# Mutants of a minibinder against a cyanobacterial transposase

Target, a transposase from Cyanobacteriota (possibly a single domain): MSEAHISQNNDRTLEKALTNRIIDDYFDNSESWLRAILRMCIFSLAHLNKKPVFIVECPNQAVAKRLSRKTYPFRGLVYYLTDNLYSGDRTLFCYQDTKDGTWHCFDTSTNSWRNLHNLRSRS

Starting minibinder, 65 residues: SEEEKVDAAADEAKRVIAEGERYARENGLGQTPESREDVRLAILIIAIAKAREYLRRLIRERAAQ

The predicted pose of the binder on its target:
Amino acid sequence: MSEAHISQNNDRTLEKALTNRIIDDYFDNSESWLRAILRMCIFSLAHLNKKPVFIVECPNQAVAKRLSRKTYPFRGLVYYLTDNLYSGDRTLFCYQDTKDGTWHCFDTSTNSWRNLHNLRSRS
Amino acid sequence: SEEEKVDAAADEAKRVIAEGERYARENGLGQTPESREDVRLAILIIAIAKAREYLRRLIRERAAQ
């Protein structure tokens, strides 16, 4: 077994610090509800069927719904910023049902909600 | 150093944000207060995801040495 697990623990700390710095730098000094909400999310670039996809893991349904409604109009922006080299036009806004662990994801490529049995394919 | 890697990734995020803001201005996105917040959210999500991938690549390059 490689040393990757230990490195990933250090990497998670660095990734959280990076995320918080980017959020803090982008929003002005005024308080923002979006800033608080985004700090509760986990942002990752993953691969589904060997293609990159942006995944936003949200703490609950209300956050996922609100974020999904705010980002749908901007799929062209995602294409532009990824030079169409990534499946960046596909962002999943997901939350996990506390009863059965089912993931509920809004898929921006289809503008629709999907139920996924297991989002964590690496487990 | 770890701080240098985070600094480089933060610079990448700044580039992505600047490009996204330019695209939004050129295409008339974010003209209302509500849509402005939506544009900021979309740019930020993309920038964070790309910066995290950049950071992971920097870490892998150092580990391979």
């Amino acid at each position: 077994m490689s040393e990757a697990h230990i490195s990933q623990n250090n990497d998670r700390t660095l990734e959280k610090a990076l995320t918080n710095r980017i959020i803090d730098d982008y929003f002005d000094n005024s308080e923002s509800w979006l800033r608080a909400i985004l700090r509760m999310c986990i942002f990752s670039l993953a691969h589904l069927n060997k293609k990159p996809v942006f995944i936003v893991e949200c703490p609950n349904q209300a956050v996922a719904k609100r974020l999904s409604r705010k980002t749908y109009p901007f799929r062209g922006l995602v294409y532009y910023l990824t030079d169409n080299l990534y499946s960046g036009d596909r962002t999943l806004f997901c939350y996990q049902d506390t009863k059965d662990g089912t993931w509920h994801c809004f898929d921006t490529s289809t503008n629709s909600w999907r139920n996924l049995h297991n989002l964590r394919s690496r487990s | 150093s770890e701080e240098e890697k985070v600094d480089a990734a933060a610079d990448e995020a700044k580039r992505v944000i600047a490009e996204g803001e330019r695209y939004a201005r050129e295409n008339g996105l974010g003209q209302t207060p509500e849509s402005r917040e939506d544009v900021r959210l979309a740019i930020l999500i993309i920038a964070i995801a790309k910066a995290r991938e950049y950071l992971r690549r920097l870490i892998r390059e150092r580990a391979a040495q």

The binder's first helix lies along target Leu14, Leu18, Ile22 and Tyr26. Its second helix covers a largely hydrophobic surface that includes target Phe43, Phe54, Phe74 and Leu77, while target Glu15, Arg21 and Lys70 provide salt bridges.

Every structure and binding effect described here is computed rather than measured. Each mutant is built on and compared with the reference, the best design up to that point. All mutations are in the binder.

## 1. Positions 51 and 55

With tyrosine in place of Ala51 and valine in place of Leu55, the mutant underperforms in silico. Leu55 spans target Leu14, Glu15 and Leu18, whereas the shorter valine reaches only Leu14. Tyrosine, like the alanine, merely grazes the target. The lost reach may be responsible, although the mutations are not tested separately.

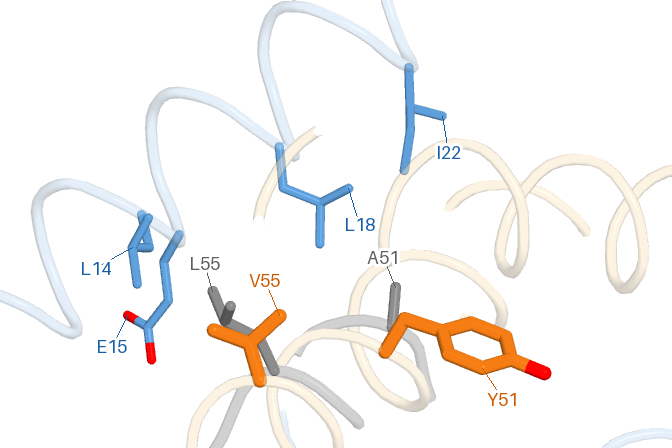
Valine at 55 and tyrosine at 51 near target Leu14, Glu15, Leu18 and Ile22, with old side chains gray, new ones orange and target residues blue. Throughout, dashed lines are the polar contacts of just the one model drawn; the discussion ignores those that don't recur across predictions.

## 2. Positions 2 and 49

Aspartate in place of Glu2 and tyrosine in place of Ala49 give a predicted gain. Either acid at position 2 touches target Leu14. Ala49 meets only target Phe54, while tyrosine also covers Leu45. Fuller coverage of these hydrophobic strand residues is a plausible cause, though neither mutation is isolated. Both enter the reference.

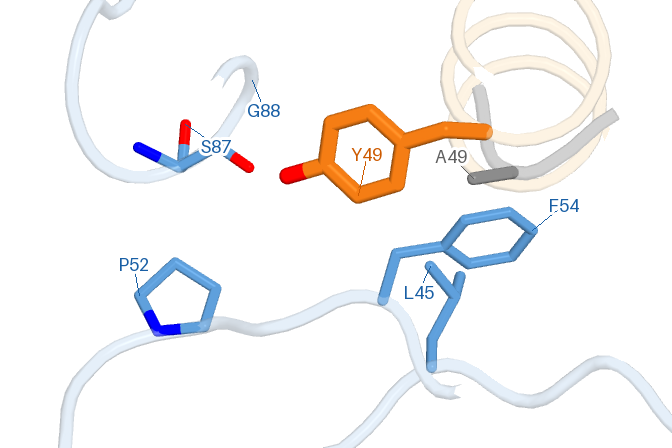
Tyrosine in place of Ala49, with target Leu45, Pro52 and Phe54.

## 3. Position 13

Methionine in place of Ala13 weakens the modelled interaction. Both residues rest against target Ile22, so the extra length finds no new partner. Elsewhere, target Phe74 loses binder Leu29, Asp38 and Val39 and gains Ala42, suggesting that the bulk shifts how the binder sits.

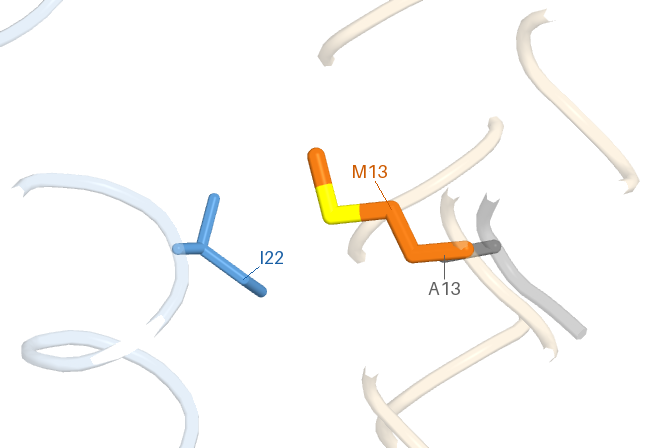
Methionine in place of Ala13, beside target Ile22.

## 4. Positions 13 and 45

Leucine in place of Ala13 and tyrosine in place of Ile45 cause a large predicted loss. The original residues contact target Ile22 and Phe54, respectively, but the mutant cannot be placed reliably on the target. Crowding is possible at either site, since both side chains grow, and would fit the result with methionine at 13.

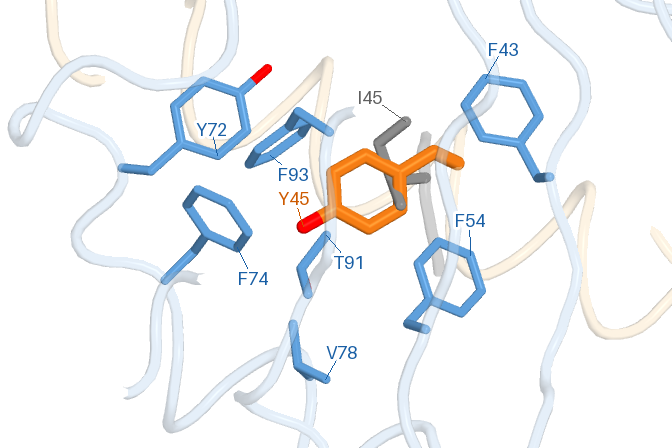
Tyrosine in place of Ile45, with target Phe43, Phe54, Phe74 and Phe93.

## 5. Position 38

The mutant with leucine in place of Asp38 underperforms in silico. Aspartate forms a salt bridge with target Lys70 and touches Phe74; leucine gives up both and lies against target Arg69. A carboxylate probably suits this positively charged edge better than a hydrocarbon does.

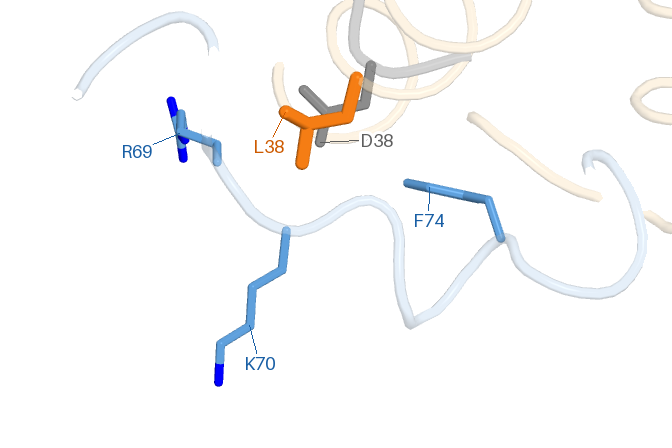
Leucine in place of Asp38, with target Arg69, Lys70 and Phe74.

## 6. Positions 37 and 47

Aspartate in place of Glu37 and valine in place of Ala47 leave the modelled interaction about the same. The shorter acid loses a hydrogen bond to target Trp33 and sits near the like charge of target Glu31. Position 47 only brushes target Ile22 either way. The seemingly unfavorable change at 37 may be minor or offset elsewhere, and the reference stands.

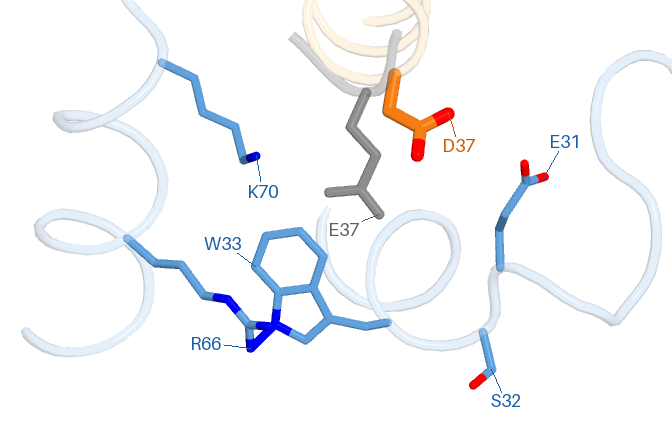
Aspartate in place of Glu37, with target Glu31, Trp33 and Arg66.

## 7. Positions 35 and 40

With aspartate in place of Ser35 and lysine in place of Arg40, the modelled interaction gets stronger. Serine hardly engages the target, whereas aspartate forms a salt bridge with target Lys70, which binder Asp38 relinquishes. Lysine retains arginine's contact with target Phe27 and bridge to Glu31, but not its contacts with Tyr26. Binder Glu37 also gains a bridge to target Arg66. Better charge pairing may explain the joint effect, and both mutations are carried forward.

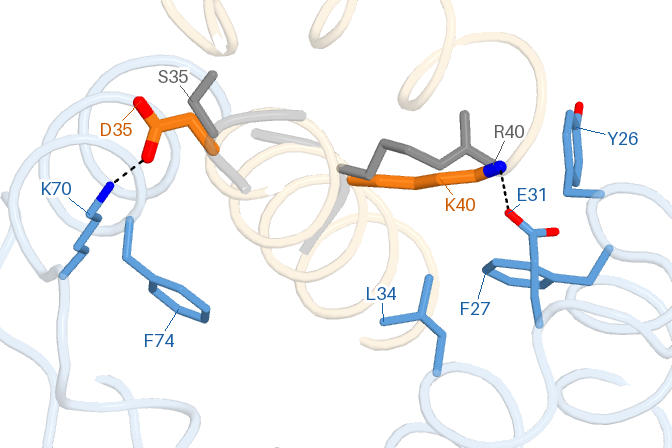
Lysine at 40 and aspartate at 35, with target Tyr26, Phe27, Glu31 and Lys70.

## 8. Positions 23 and 46

Arginine in place of Tyr23 and methionine in place of Ile46 produce a predicted loss. The tyrosine lies across target Gly76, Leu77 and Tyr80, of which arginine keeps only Tyr80. Methionine trades target Val78 for Tyr80 while retaining Leu77 and Leu81. Either change could loosen the fit against this hydrophobic helix.

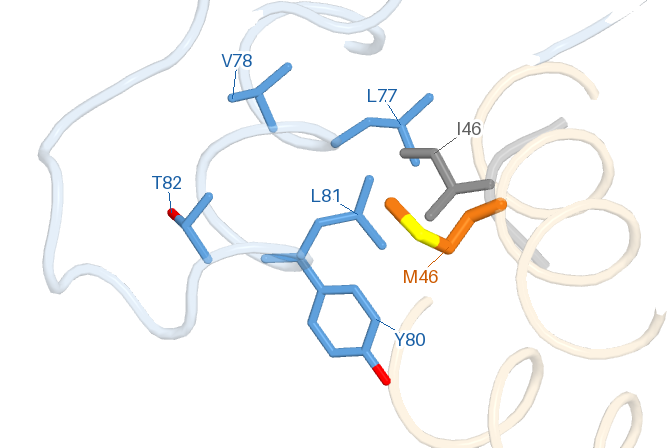
Methionine in place of Ile46, with target Leu77, Val78, Tyr80 and Leu81.

## 9. Position 6

Isoleucine in place of Val6 underperforms in silico. Valine contacts target Leu14 and Leu18, but isoleucine, although larger, keeps only Leu14. Shape appears to matter more here than added hydrophobicity.

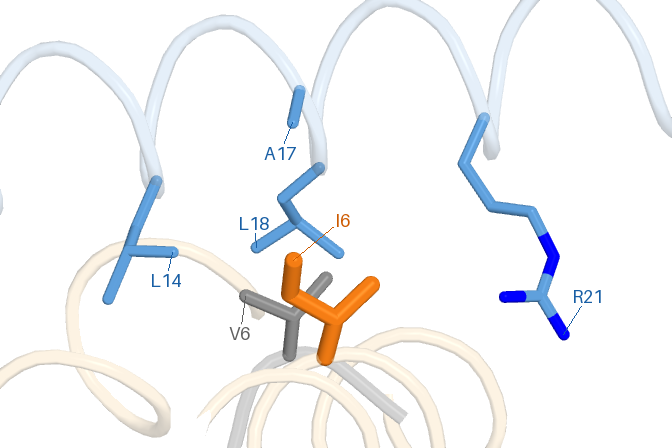
Isoleucine in place of Val6, with target Leu14 and Leu18.

## 10. Positions 17 and 29

Glutamate in place of Ile17 and phenylalanine in place of Leu29 make essentially no predicted difference. Glutamate preserves the contact with target Tyr26, perhaps through its methylene groups. Phenylalanine stays against target Tyr72 but leaves Pro73. The pair is tolerated, and neither mutation is retained.

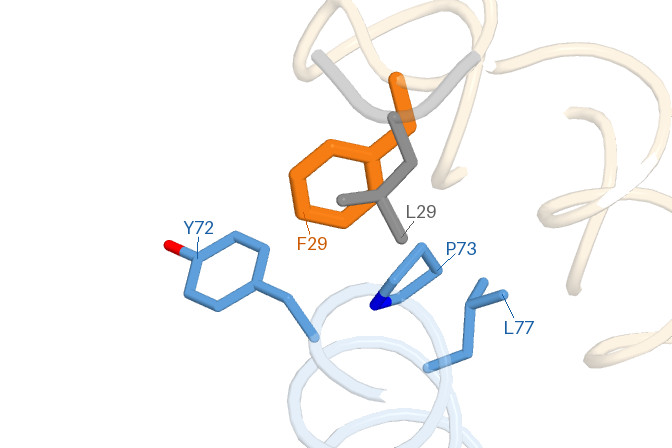
Phenylalanine in place of Leu29, with target Tyr72, Pro73 and Leu77.

## 11. Positions 17 and 55

With aspartate in place of Ile17 and lysine in place of Leu55, the modelled interaction gets far weaker. In the reference, Ile17 meets target Tyr26, and Leu55 meets target Leu14, Glu15 and Leu18. The mutant has no dependable bound arrangement, so its contacts are unknown. Charge beside the target leucines may be costly, as may a short acid at 17, although glutamate is tolerated there in mutant 10.

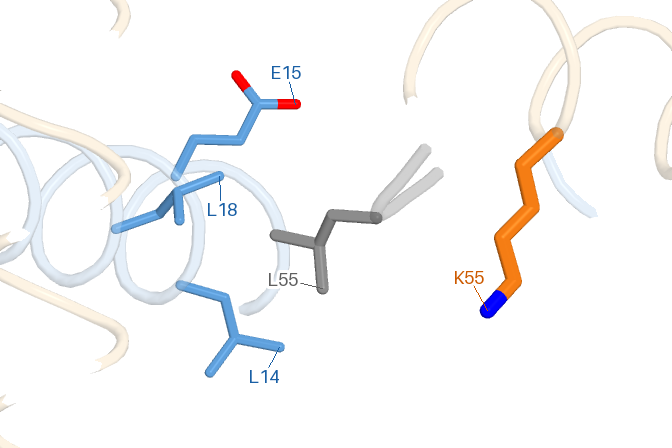
Lysine in place of Leu55, overlaid on the reference pose beside target Leu14, Glu15 and Leu18.

## 12. Positions 52 and 60

Aspartate in place of Arg52 and valine in place of Arg60 bring a predicted loss. Arg52 lies against target Glu15 and hydrogen-bonds to Thr19, both of which aspartate scarcely reaches. Position 60 has no consistent target contact in either form. The likelier cause, though not isolated, is exchanging a long positive side chain for a short negative one near Glu15.

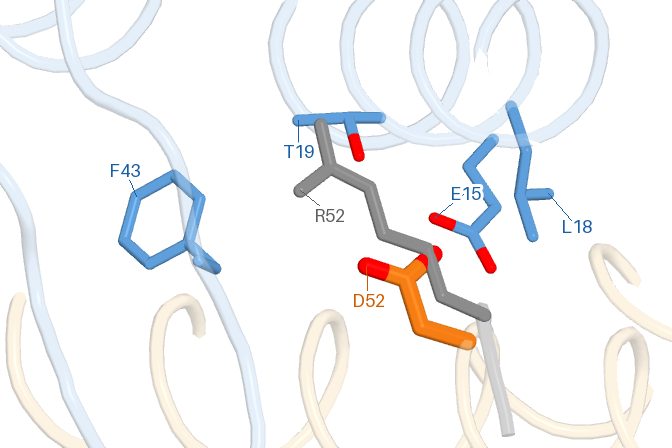
Aspartate in place of Arg52, with target Glu15, Leu18, Thr19 and Phe43.

## 13. Positions 40 and 49

Carrying arginine in place of Lys40 and threonine in place of Tyr49, this mutant underperforms in silico. Arginine keeps the bridge to target Glu31 and moves from Phe27 to Tyr26. Threonine retains target Phe43, Ser44 and Phe54 but misses Leu45. This agrees with mutant 2 in suggesting that reaching Leu45 helps, though the reversal at 40 may also contribute.

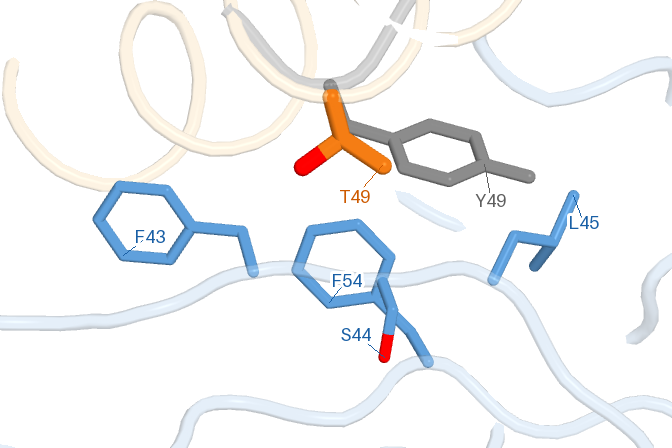
Threonine in place of Tyr49, with target Phe43, Ser44, Leu45 and Phe54.

## 14. Position 20

Methionine in place of Gly20 makes the modelled interaction weaker. Glycine has only marginal target contact, while methionine reaches target Phe74 and Leu81. However, binder Val16 loses target Leu81, and binder Ile43 loses target Leu77. The new side chain seems to displace packing that is already useful.

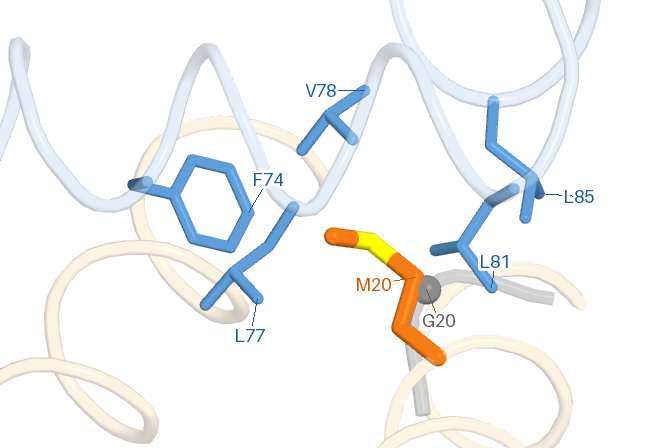
Methionine in place of Gly20, with target Phe74, Leu77 and Leu81.

## 15. Position 44

With glycine in place of Leu44, the mutant outperforms the reference in silico and replaces it. Leucine rests on target Phe27 and Leu38, which glycine only skims. Binder Ile17 gains target Phe27 and binder Glu37 gains target Trp33, but the bridges to target Arg66 and Glu31 disappear. The contacts alone do not explain the gain; removing bulk may let neighboring residues settle better.

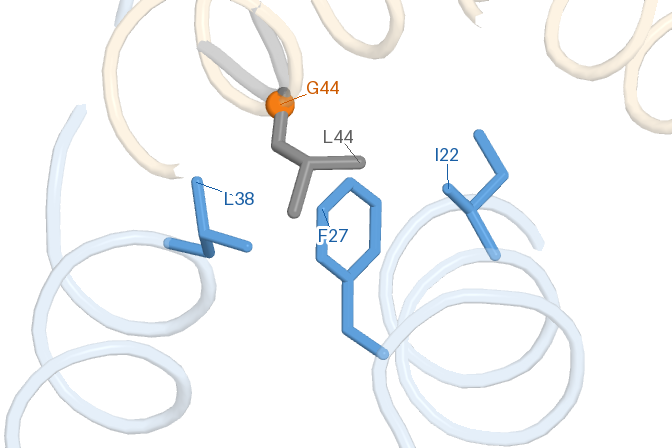
Glycine in place of Leu44, with target Ile22, Phe27 and Leu38.

## 16. Positions 9 and 19

Tryptophan in place of Ala9 and tyrosine in place of Glu19 lead to a large predicted loss. Tryptophan, like alanine, contacts only target Leu18, and neighboring binder Ala10 loses target Arg21. Tyrosine largely gives up glutamate's contacts with target Tyr80 and Leu81. Crowding at 9, lost packing at 19, or both could be responsible.

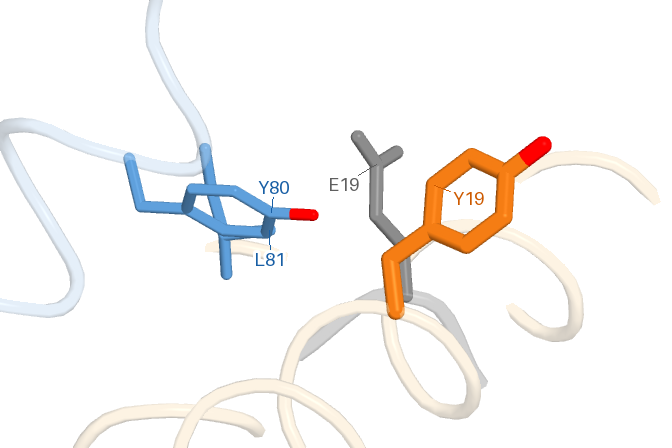
Tyrosine in place of Glu19, with target Tyr80 and Leu81.

## The final design and the target's preferences

The best design overall is mutant 15: SDEEKVDAAADEAKRVIAEGERYARENGLGQTPEDREDVKLAIGIIAIYKAREYLRRLIRERAAQ

It carries Asp2, Asp35, Lys40, Gly44 and Tyr49, and outperforms the starting design in silico by a wide margin.

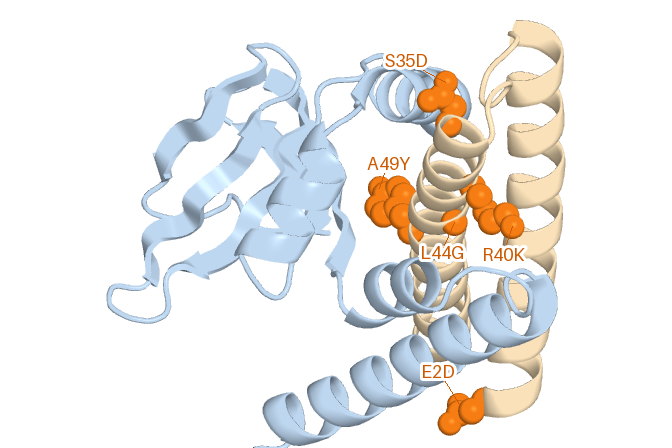
The final complex, with the target pale blue, the binder pale orange and side chains that differ from the start as orange spheres.

The predictions favor a hydrophobic core on the binder's second helix. Leu41, Ile45, Ile46 and Ile48 cover the nonpolar surface around target Leu38, Phe43, Phe54 and Leu77, and a large aromatic residue at 49 extends the coverage to target Leu45. On the flanks, binder Val6 and Leu55 each span target Leu14 and Leu18, while binder Tyr23 lies across target Leu77 and Tyr80.

Around this core, the models favor complementary charges. These are acids at binder positions 35 and 38, facing target Lys70 and Arg66, and arginine at 52, facing target Glu15. Lysine at 40 is also present, though its own contribution is never isolated.

Small residues are preferred in silico at 13 (alanine) and at 20 and 44 (glycine), so bulk there is best avoided even when it adds contacts. The same caution applies to isoleucine at 6 and leucine at 38. Paired mutations argue less directly against large aromatics at 9, 45 or 51, a shorter or charged residue at 55, and an acid at 52.